Nanobody design against a BetR domain-containing protein

The most distinctive residue of this site is a glycine just past the end of a helix, where a binder meets backbone with no side chain in the way. The target is a BetR domain-containing protein from Propionicimonas paludicola, possibly a single domain of it, and the binder is a nanobody. All structures and binding effects here are inferred by computation, not observed in experiments.

Target sequence: MCAMRTNPTATTQRTAAHVRGLIASRNLSRAEVAAAIGMSEAAFGRRVRGQIPFNVDEVEKLAILFGVPASRFLEEVA

Starting nanobody: QVQLQESGGGLVQAGGSLRLSCVASGRGSIMEQVVWFRQAPGKERKFVAAIALGRTLYAESVKGRFTISRDNAKNTVHLQMNSLKPEDTAVYYCHSRIGEERGFYWGKGTQVTVSS

Predicted structure:
């Protein structure tokens, strides 16, 4: 029996998509954003690809950095 | 038509202080959020500090030395830089969201030089 792999939740994917969009819209790099929230670029990469969720503290730092309410990261992607 | 303008840069000795300002030009140009970045010659641009939603965020390298603040009456954001070190030498840029629908803007930068 193969070990089952868990898939990222829809919420994890939605949050990652919002962060990717915000990075692009502000013409920032992943490295810059990762540093701003105190995270390595590799760890940030896993989160922005939706592989691992951002935690609450990380979402709050992103909210400050991008100037949006933290709830923005849970909204449906248009 | 909308422009961000930094001011307050200059030459200062190590241990000294500078106060940078970022102001948006144009009627109705409310800075919803402001982030300071800095870039030393030949190096990557790095985050310094941000203010939005009544909250602040600082890079570890500047915590306790720099303070970001907002003057809503003047639509101005300040970066108070104390206990300056030579490694703080860089061009400092403000980056801001202007209004909900007007987009994001970069200032032209202001030079900060800290001599030992």
């Amino acid at each position: 029996m193969c070990a089952m792999r868990t898939n990222p939740t829809a919420t994890t994917q939605r949050t990652a998509a919002h962060v990717r969009g915000l990075i692009a819209s502000r013409n920032l790099s992943r490295a810059e954003v990762a540093a701003a929230i105190g995270m390595s670029e590799a760890a940030f990469g896993r989160r922005v690809r939706g592989q691992i969720p951002f935690n609450v503290d990380e979402v709050e730092k992103l909210a400050i950095l991008f100037g949006v309410p933290a709830s923005r990261f849970l909204e449906e992607v248009a | 038509q909308v422009q961000l303008q930094e001011s307050g840069g200059g030459l200062v000795q190590a241990g000294g202080s500078l106060r940078l300002s970022c102001v948006a030009s144009g009627r109705g140009s409310i800075m919803e959020q402001v982030v300071w970045f800095r870039q030393a010659p030949g190096k990557e641009r790095k985050f310094v500090a941000a203010i939005a939603l009544g909250r602040t965020l600082y890079a570890e390298s500047v915590k306790g030395r720099f303070t970001i603040s907002r003057d809503n009456a003047k639509n101005t954001v300040h970066l108070q830089m104390n206990s300056l070190k030579p490694e703080d030498t860089a061009v400092y840029y403000c980056h801001s969201r202007i209004g909900e629908e007007r987009g994001f803007y970069w200032g032209k930068g202001t030079q900060v030089t800290v001599s030992s």

Numbering runs sequentially along each chain and follows no antibody scheme. At the start, binder Gln33 in CDR1 and Arg97 in CDR3 hydrogen-bond to the target backbone at Leu65 and at that glycine, Gly67, respectively. CDR2 lies along target Glu60, Lys61 and Ile64. From the framework, binder Phe37 and Phe47 cover target Leu28, Ala36 and Leu65, while binder Arg45 forms a salt bridge with target Glu32. Each variant is made from, and compared with, the best design so far, called the incumbent.

1. V35W with R55V is predicted to be strongly deleterious. In the incumbent, binder Val35 in CDR1 rests on target Leu65, and Arg55 in CDR2 pairs with target Glu60 while touching Ile64. The variant cannot be placed reliably on the target. Crowding by tryptophan and loss of the salt bridge are both plausible causes.

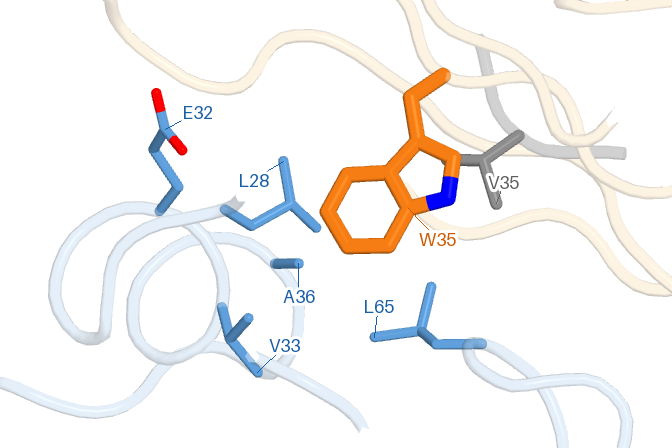
V35W, with the old side chain in gray, the new one in orange, and target residues including Leu28, Ala36 and Leu65 in blue. These views use one predicted model apiece and draw its polar contacts as dashes; the discussion ignores those that don't recur across predictions.

2. L57G with F104W is computed to be highly unfavorable. Binder Leu57 in CDR2 had lain against target Lys61, and Phe104 in CDR3 against target Arg26, but no dependable binding mode now emerges. Glycine removes a packing side chain and tryptophan demands more room, so either could be responsible.

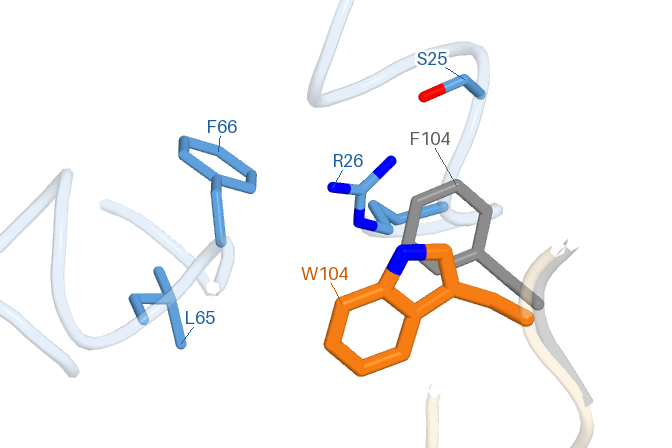
F104W beside target Ser25, Arg26, Leu65 and Phe66.

3. Q33N with A52K is predicted to stabilize the complex, and this variant becomes the incumbent. The shorter amide of binder Asn33 gives up target Phe66, keeps Gly67, and hydrogen-bonds to the backbone of Ile64 as well as Leu65. In CDR2, Lys52 extends beyond target Ile64, the alanine's partner, to Gly67 and Val68. Binder Leu57 and Arg97 also gain packing. The helix end seems better enclosed, though neither mutation can be credited alone.

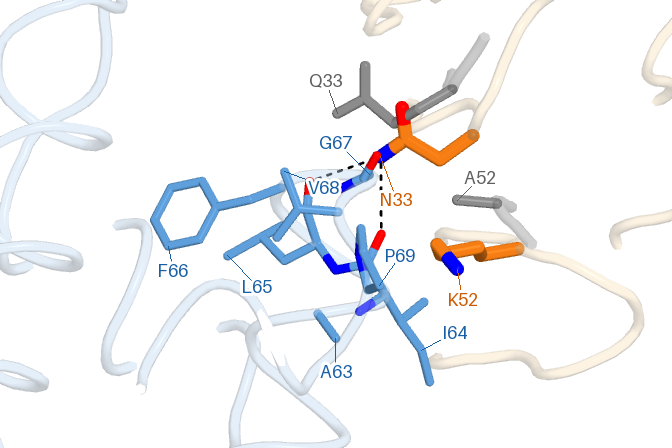
Q33N and A52K along the target stretch from Ala63 to Pro69.

4. N33E makes the nanobody far less likely to bind, by the model. Binder Asn33 had bonded to the backbone of target Ile64 and Leu65, whereas the variant has no convincing placement. A helix end exposes carbonyl oxygens, and glutamate, negatively charged and unable to donate hydrogen bonds, probably suits them poorly.

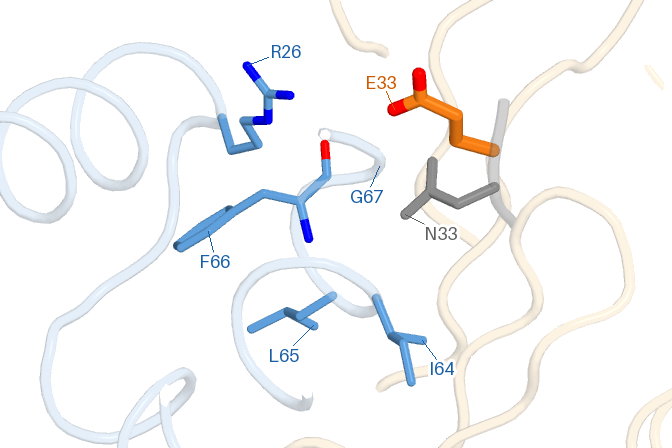
N33E near target Ile64, Leu65, Phe66 and Gly67.

5. A50S is predicted to destabilize the complex severely. At this CDR2 position, alanine and serine alike only graze target Ile64. The added hydroxyl makes the side chain more polar, but the contacts do not explain so large an effect.

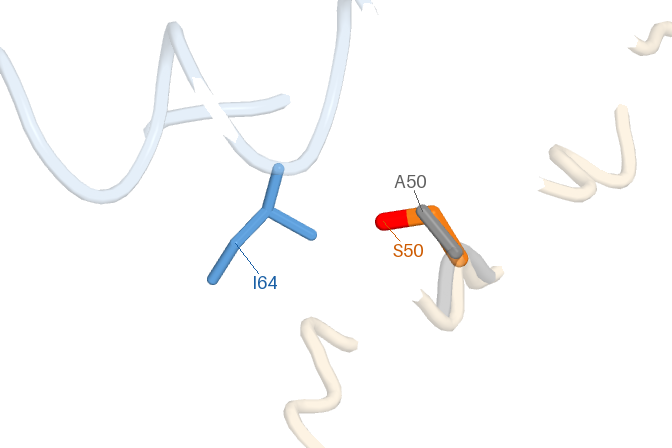
A50S next to target Ile64.

6. The pair K52F and L57V is computed to be unfavorable. Both CDR2 positions keep their target partners: Ile64, Gly67 and Val68 for Phe52, and Lys61 and Ile64 for Val57. Binder Arg97, however, stops packing against target Gly67. A rigid ring or a shorter branched chain may fit the same surface less comfortably.

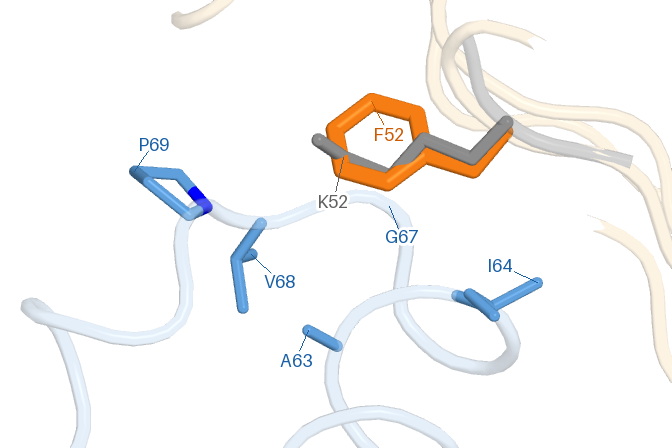
K52F against target Ile64, Gly67 and Val68.

7. M31L is predicted to be deleterious. Neither side chain at this CDR1 position holds a lasting contact with the target. Elsewhere, binder Arg97 loses its packing on target Gly67 and Val68 while binder Arg55 settles against target Glu60, so the effect may be indirect, through loop shape.

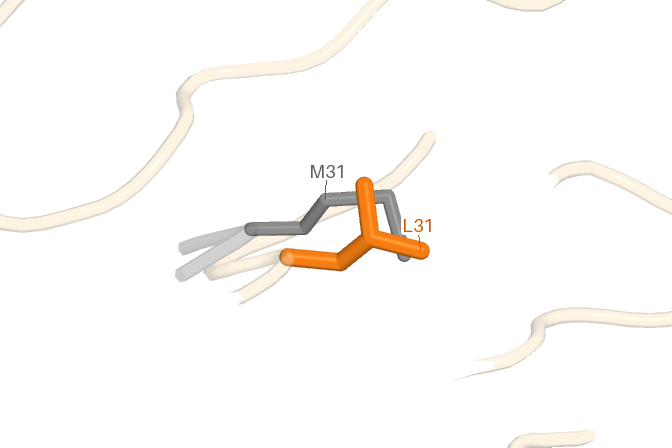
M31L, with no target residue near enough to draw.

8. With N33R and R97Q, binding is much less likely, by the model. The mutations replace binder Asn33 and Arg97, which bond to the target backbone at Ile64, Leu65 and Gly67, and the variant's position on the target becomes uncertain. Arginine may be too long for the asparagine's place, but its effect cannot be separated from that of the glutamine.

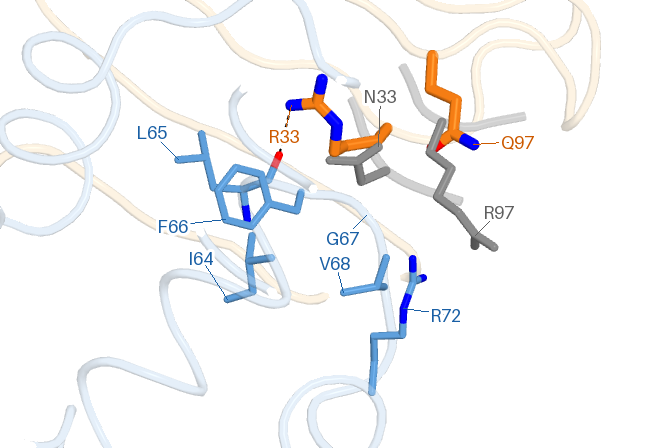
N33R and R97Q with target Ile64, Leu65, Gly67 and Arg72.

9. F104Y is predicted to be neutral, and the incumbent stays. Binder Tyr104 keeps the phenylalanine's contact with target Arg26, adds packing on Phe66 and hydrogen-bonds to that residue's backbone. Extra contacts need not bring a gain, perhaps because the hydroxyl must give up water to make its bond.

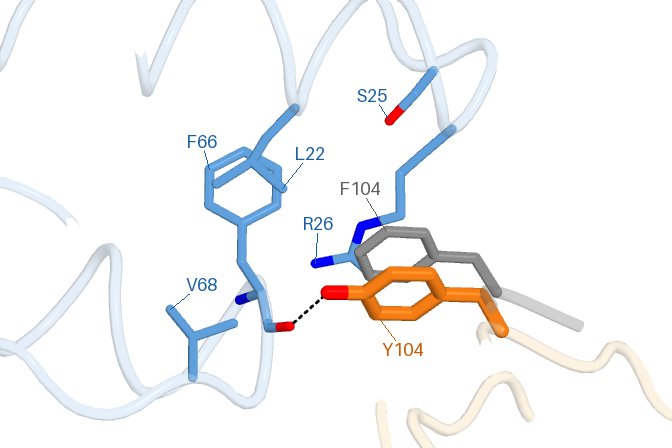
F104Y among target Ser25, Arg26 and Phe66.

10. K52G together with R97D is computed to be very unfavorable. Binder Gly52 merely brushes target Ile64 and Gly67, and Asp97 keeps none of the arginine's hold on target Gly67 and Val68. Binder Leu53 picks up contacts from target Gly67 to Pro69, while binder Arg45 loses its bond to the backbone of target Asn27. The new packing apparently cannot replace what is stripped away.

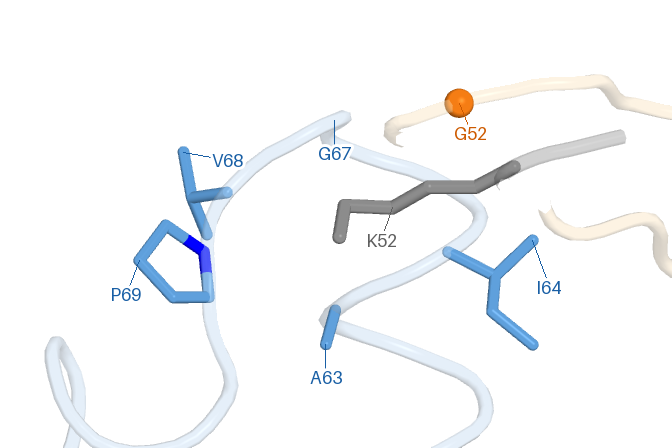
K52G facing target Ile64, Gly67, Val68 and Pro69.

11. K52Q is predicted to destabilize the complex. Binder Gln52 still meets target Ile64 but no longer reaches Gly67 or Val68, and added packing of binder Arg55 on target Glu60 does not compensate. This single mutation suggests that lysine itself contributes, through its reach or through a positive charge near the helix's carbonyl end.

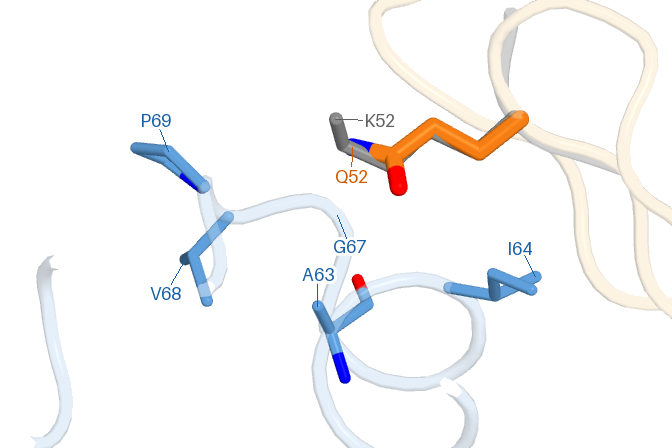
K52Q beside target Ile64, Gly67 and Val68.

12. R97V is predicted to be beneficial and is carried forward. Binder Arg97 had bonded to the backbone of target Gly67 and packed on Gly67 and Val68, but it also sat near the like charge of target Arg72. Valine retains only the Gly67 packing, and binder Arg55 gains packing on target Glu60. Relief of repulsion may outweigh the lost bond, provided a side chain still covers the glycine, as aspartate did not.

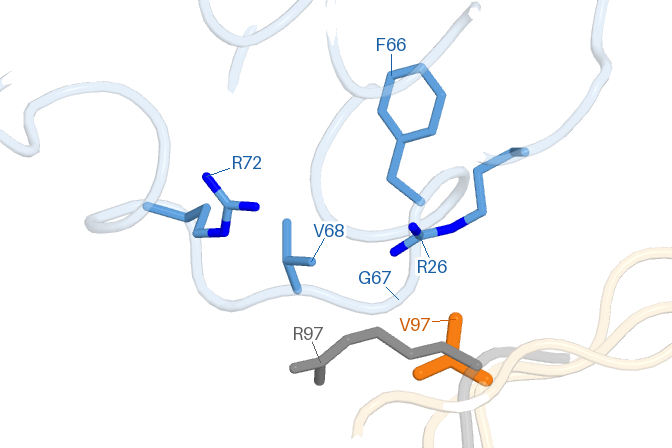
R97V with target Gly67, Val68 and Arg72.

13. Combining I51P and H95D is computed to be strongly unfavorable. Binder Ile51 in CDR2 and His95 in CDR3 had only glancing contact with target Ile64 and Arg26, respectively, yet the variant yields no trustworthy complex. The cause may lie within the nanobody, since proline can disrupt a strand and aspartate is costly to bury.

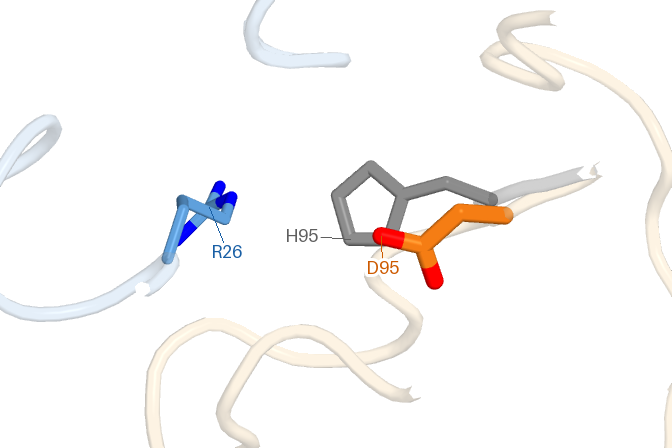
H95D near target Arg26, with the variant laid onto the earlier design's pose.

14. N33Q with L57M is predicted to destabilize the complex greatly. Binder Gln33 keeps the backbone bonds to target Ile64 and Leu65 and the contact with Gly67, and binder Met57 still lies on target Lys61 and Ile64. The contacts thus leave the result unexplained, although both new side chains are more flexible and may cost more to order.

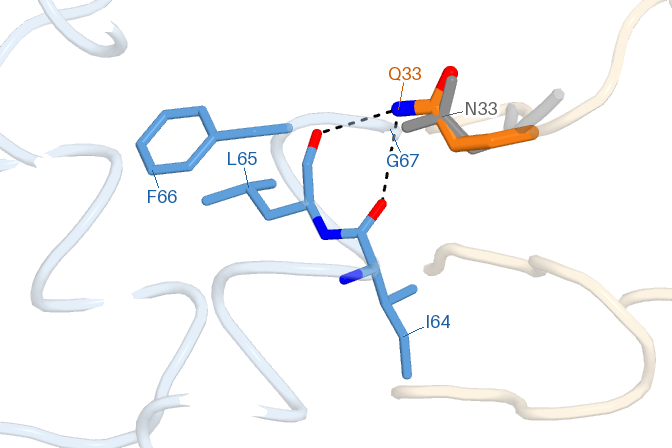
N33Q at target Ile64, Leu65, Phe66 and Gly67.

15. For M31F, the predicted effect is neutral, so methionine is retained. Binder Phe31 makes no persistent target contact either, and binder Arg55 loses its packing on target Glu60 at no evident cost. The contacts do not settle why phenylalanine is tolerated where leucine, in an earlier incumbent, was not.

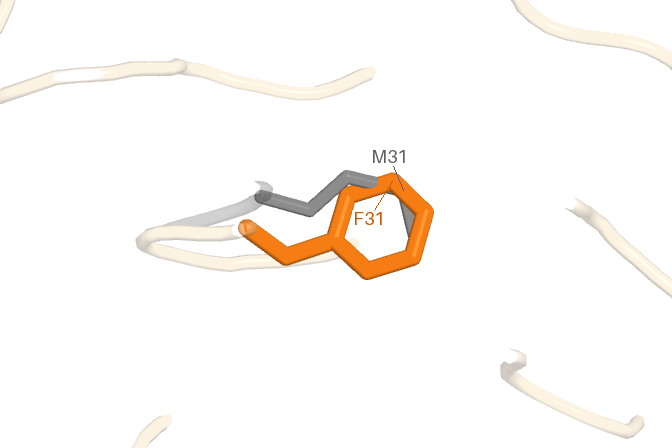
M31F, which has no target residue close enough to show.

16. N33L is computed to be sharply unfavorable. Binder Leu33 touches target Phe66 and Gly67 but cannot make the asparagine's backbone bonds. Binder Lys52 also slips from target Ile64 and Val68, and binder Arg55 loses packing on target Glu60. Because leucine is close to asparagine in size, the result points to hydrogen bonding as an important part of this position's job.

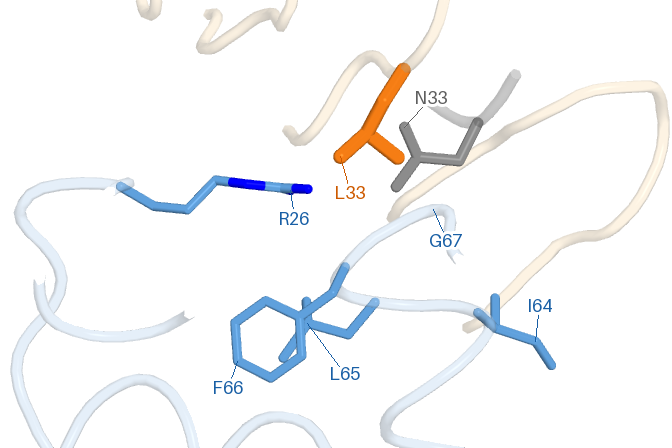
N33L against target Ile64, Leu65, Phe66 and Gly67.

17. A variant carrying N33G and V97I is far less likely to bind, by the model. Binder Gly33 loses the backbone bonds and scarcely reaches target Gly67. Binder Ile97 keeps the valine's contact with that glycine and, along with His95, gains packing on target Arg26. Given the other changes at position 33, losing asparagine is the likelier cause, though it is not isolated here.

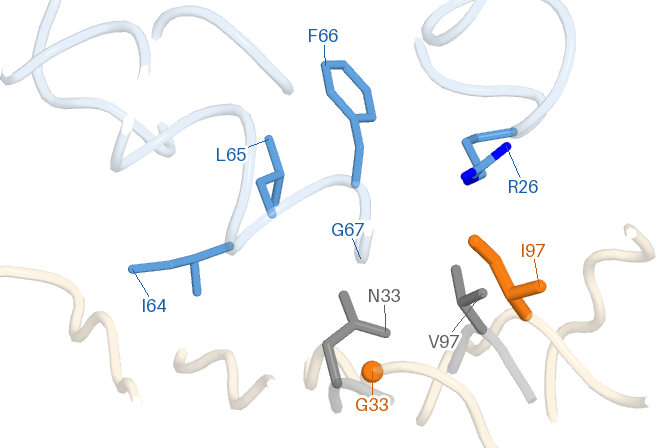
V97I and N33G with target Arg26, Ile64, Leu65 and Gly67.

18. K52Y with L57D is predicted to be highly deleterious. Binder Lys52 and Leu57 had both leaned on target Ile64, and without them no reliable arrangement is found. Aspartate might seem a match for target Lys61, but it would also put a charge beside that isoleucine, and tyrosine may be too bulky for the lysine's place.

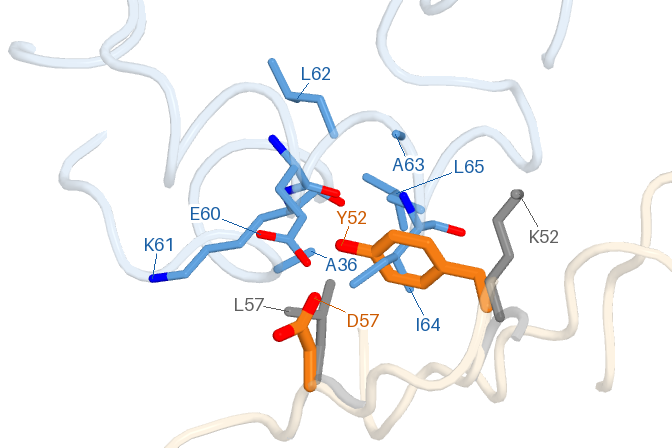
K52Y and L57D near target Glu60, Lys61 and Ile64, with the variant laid onto the earlier design's pose.

19. E32I with F104S is computed to be favorable, giving a new incumbent. In CDR1, binder Glu32 had only skimmed target Gly67, whereas Ile32 sits against it. Binder Ser104 largely gives up the phenylalanine's contact with target Ser25 and Arg26, but binder His95 and Val97 now close in on that arginine. Nonpolar cover for the glycine, a resettled CDR3, or both may account for the gain.

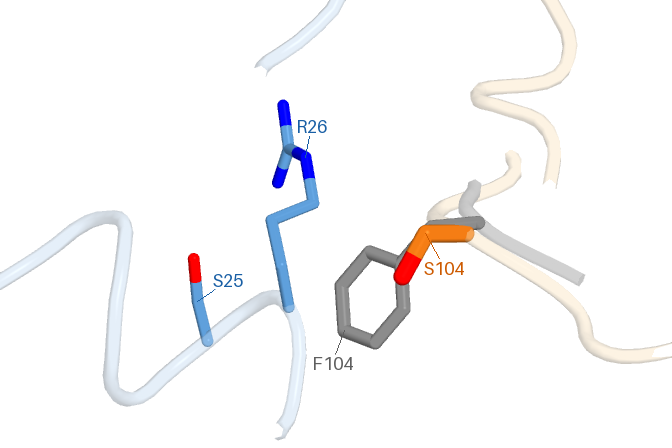
F104S beside target Ser25 and Arg26.

This last variant is the best overall. It carries E32I, Q33N, A52K, R97V and F104S, has a confidently modelled interface, and is predicted to be far more favorable than the starting nanobody.

Final nanobody: QVQLQESGGGLVQAGGSLRLSCVASGRGSIMINVVWFRQAPGKERKFVAAIKLGRTLYAESVKGRFTISRDNAKNTVHLQMNSLKPEDTAVYYCHSVIGEERGSYWGKGTQVTVSS

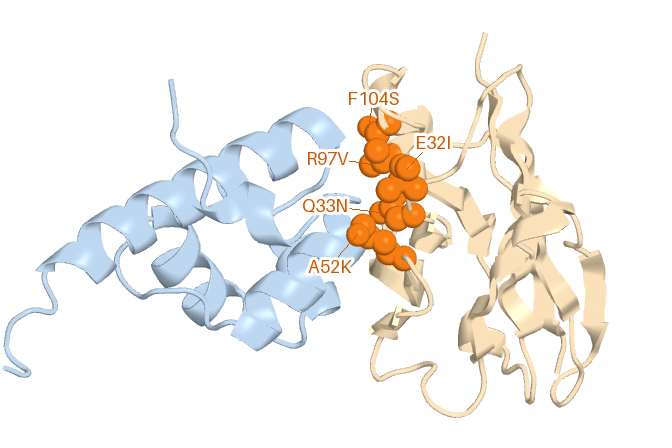
The whole final complex, with the target in pale blue, the binder in pale orange, and side chains that differ from the start as orange spheres.

The predictions favor a binder that encloses the target's helix end, from Ile64 to Val68. Binder position 33 does best with asparagine, a short amide that bonds to the exposed backbone, and position 52 with the long, positive chain of lysine. Nonpolar residues suit the surroundings of target Gly67: valine at binder position 97 and apparently isoleucine at 32, although the latter is tested only alongside serine at 104. Position 104 need not be aromatic in that combination, where binder His95 and Val97 cover target Arg26.

The favored design also keeps hydrophobic packing from binder Val35, Phe37, Phe47, Leu57 and Trp106, and salt bridges from binder Arg45 and Arg55 to target Glu32 and Glu60, though none of these is tested alone. The predictions disfavor an acidic or purely hydrophobic residue at binder position 33, leucine at 31, serine at 50, glutamine at 52, and arginine at 97 near target Arg72. Less certainly, since the evidence comes from paired mutations, they also argue against aromatic bulk at binder positions 35 and 52, proline at 51, and aspartate at 57, 95 or 97.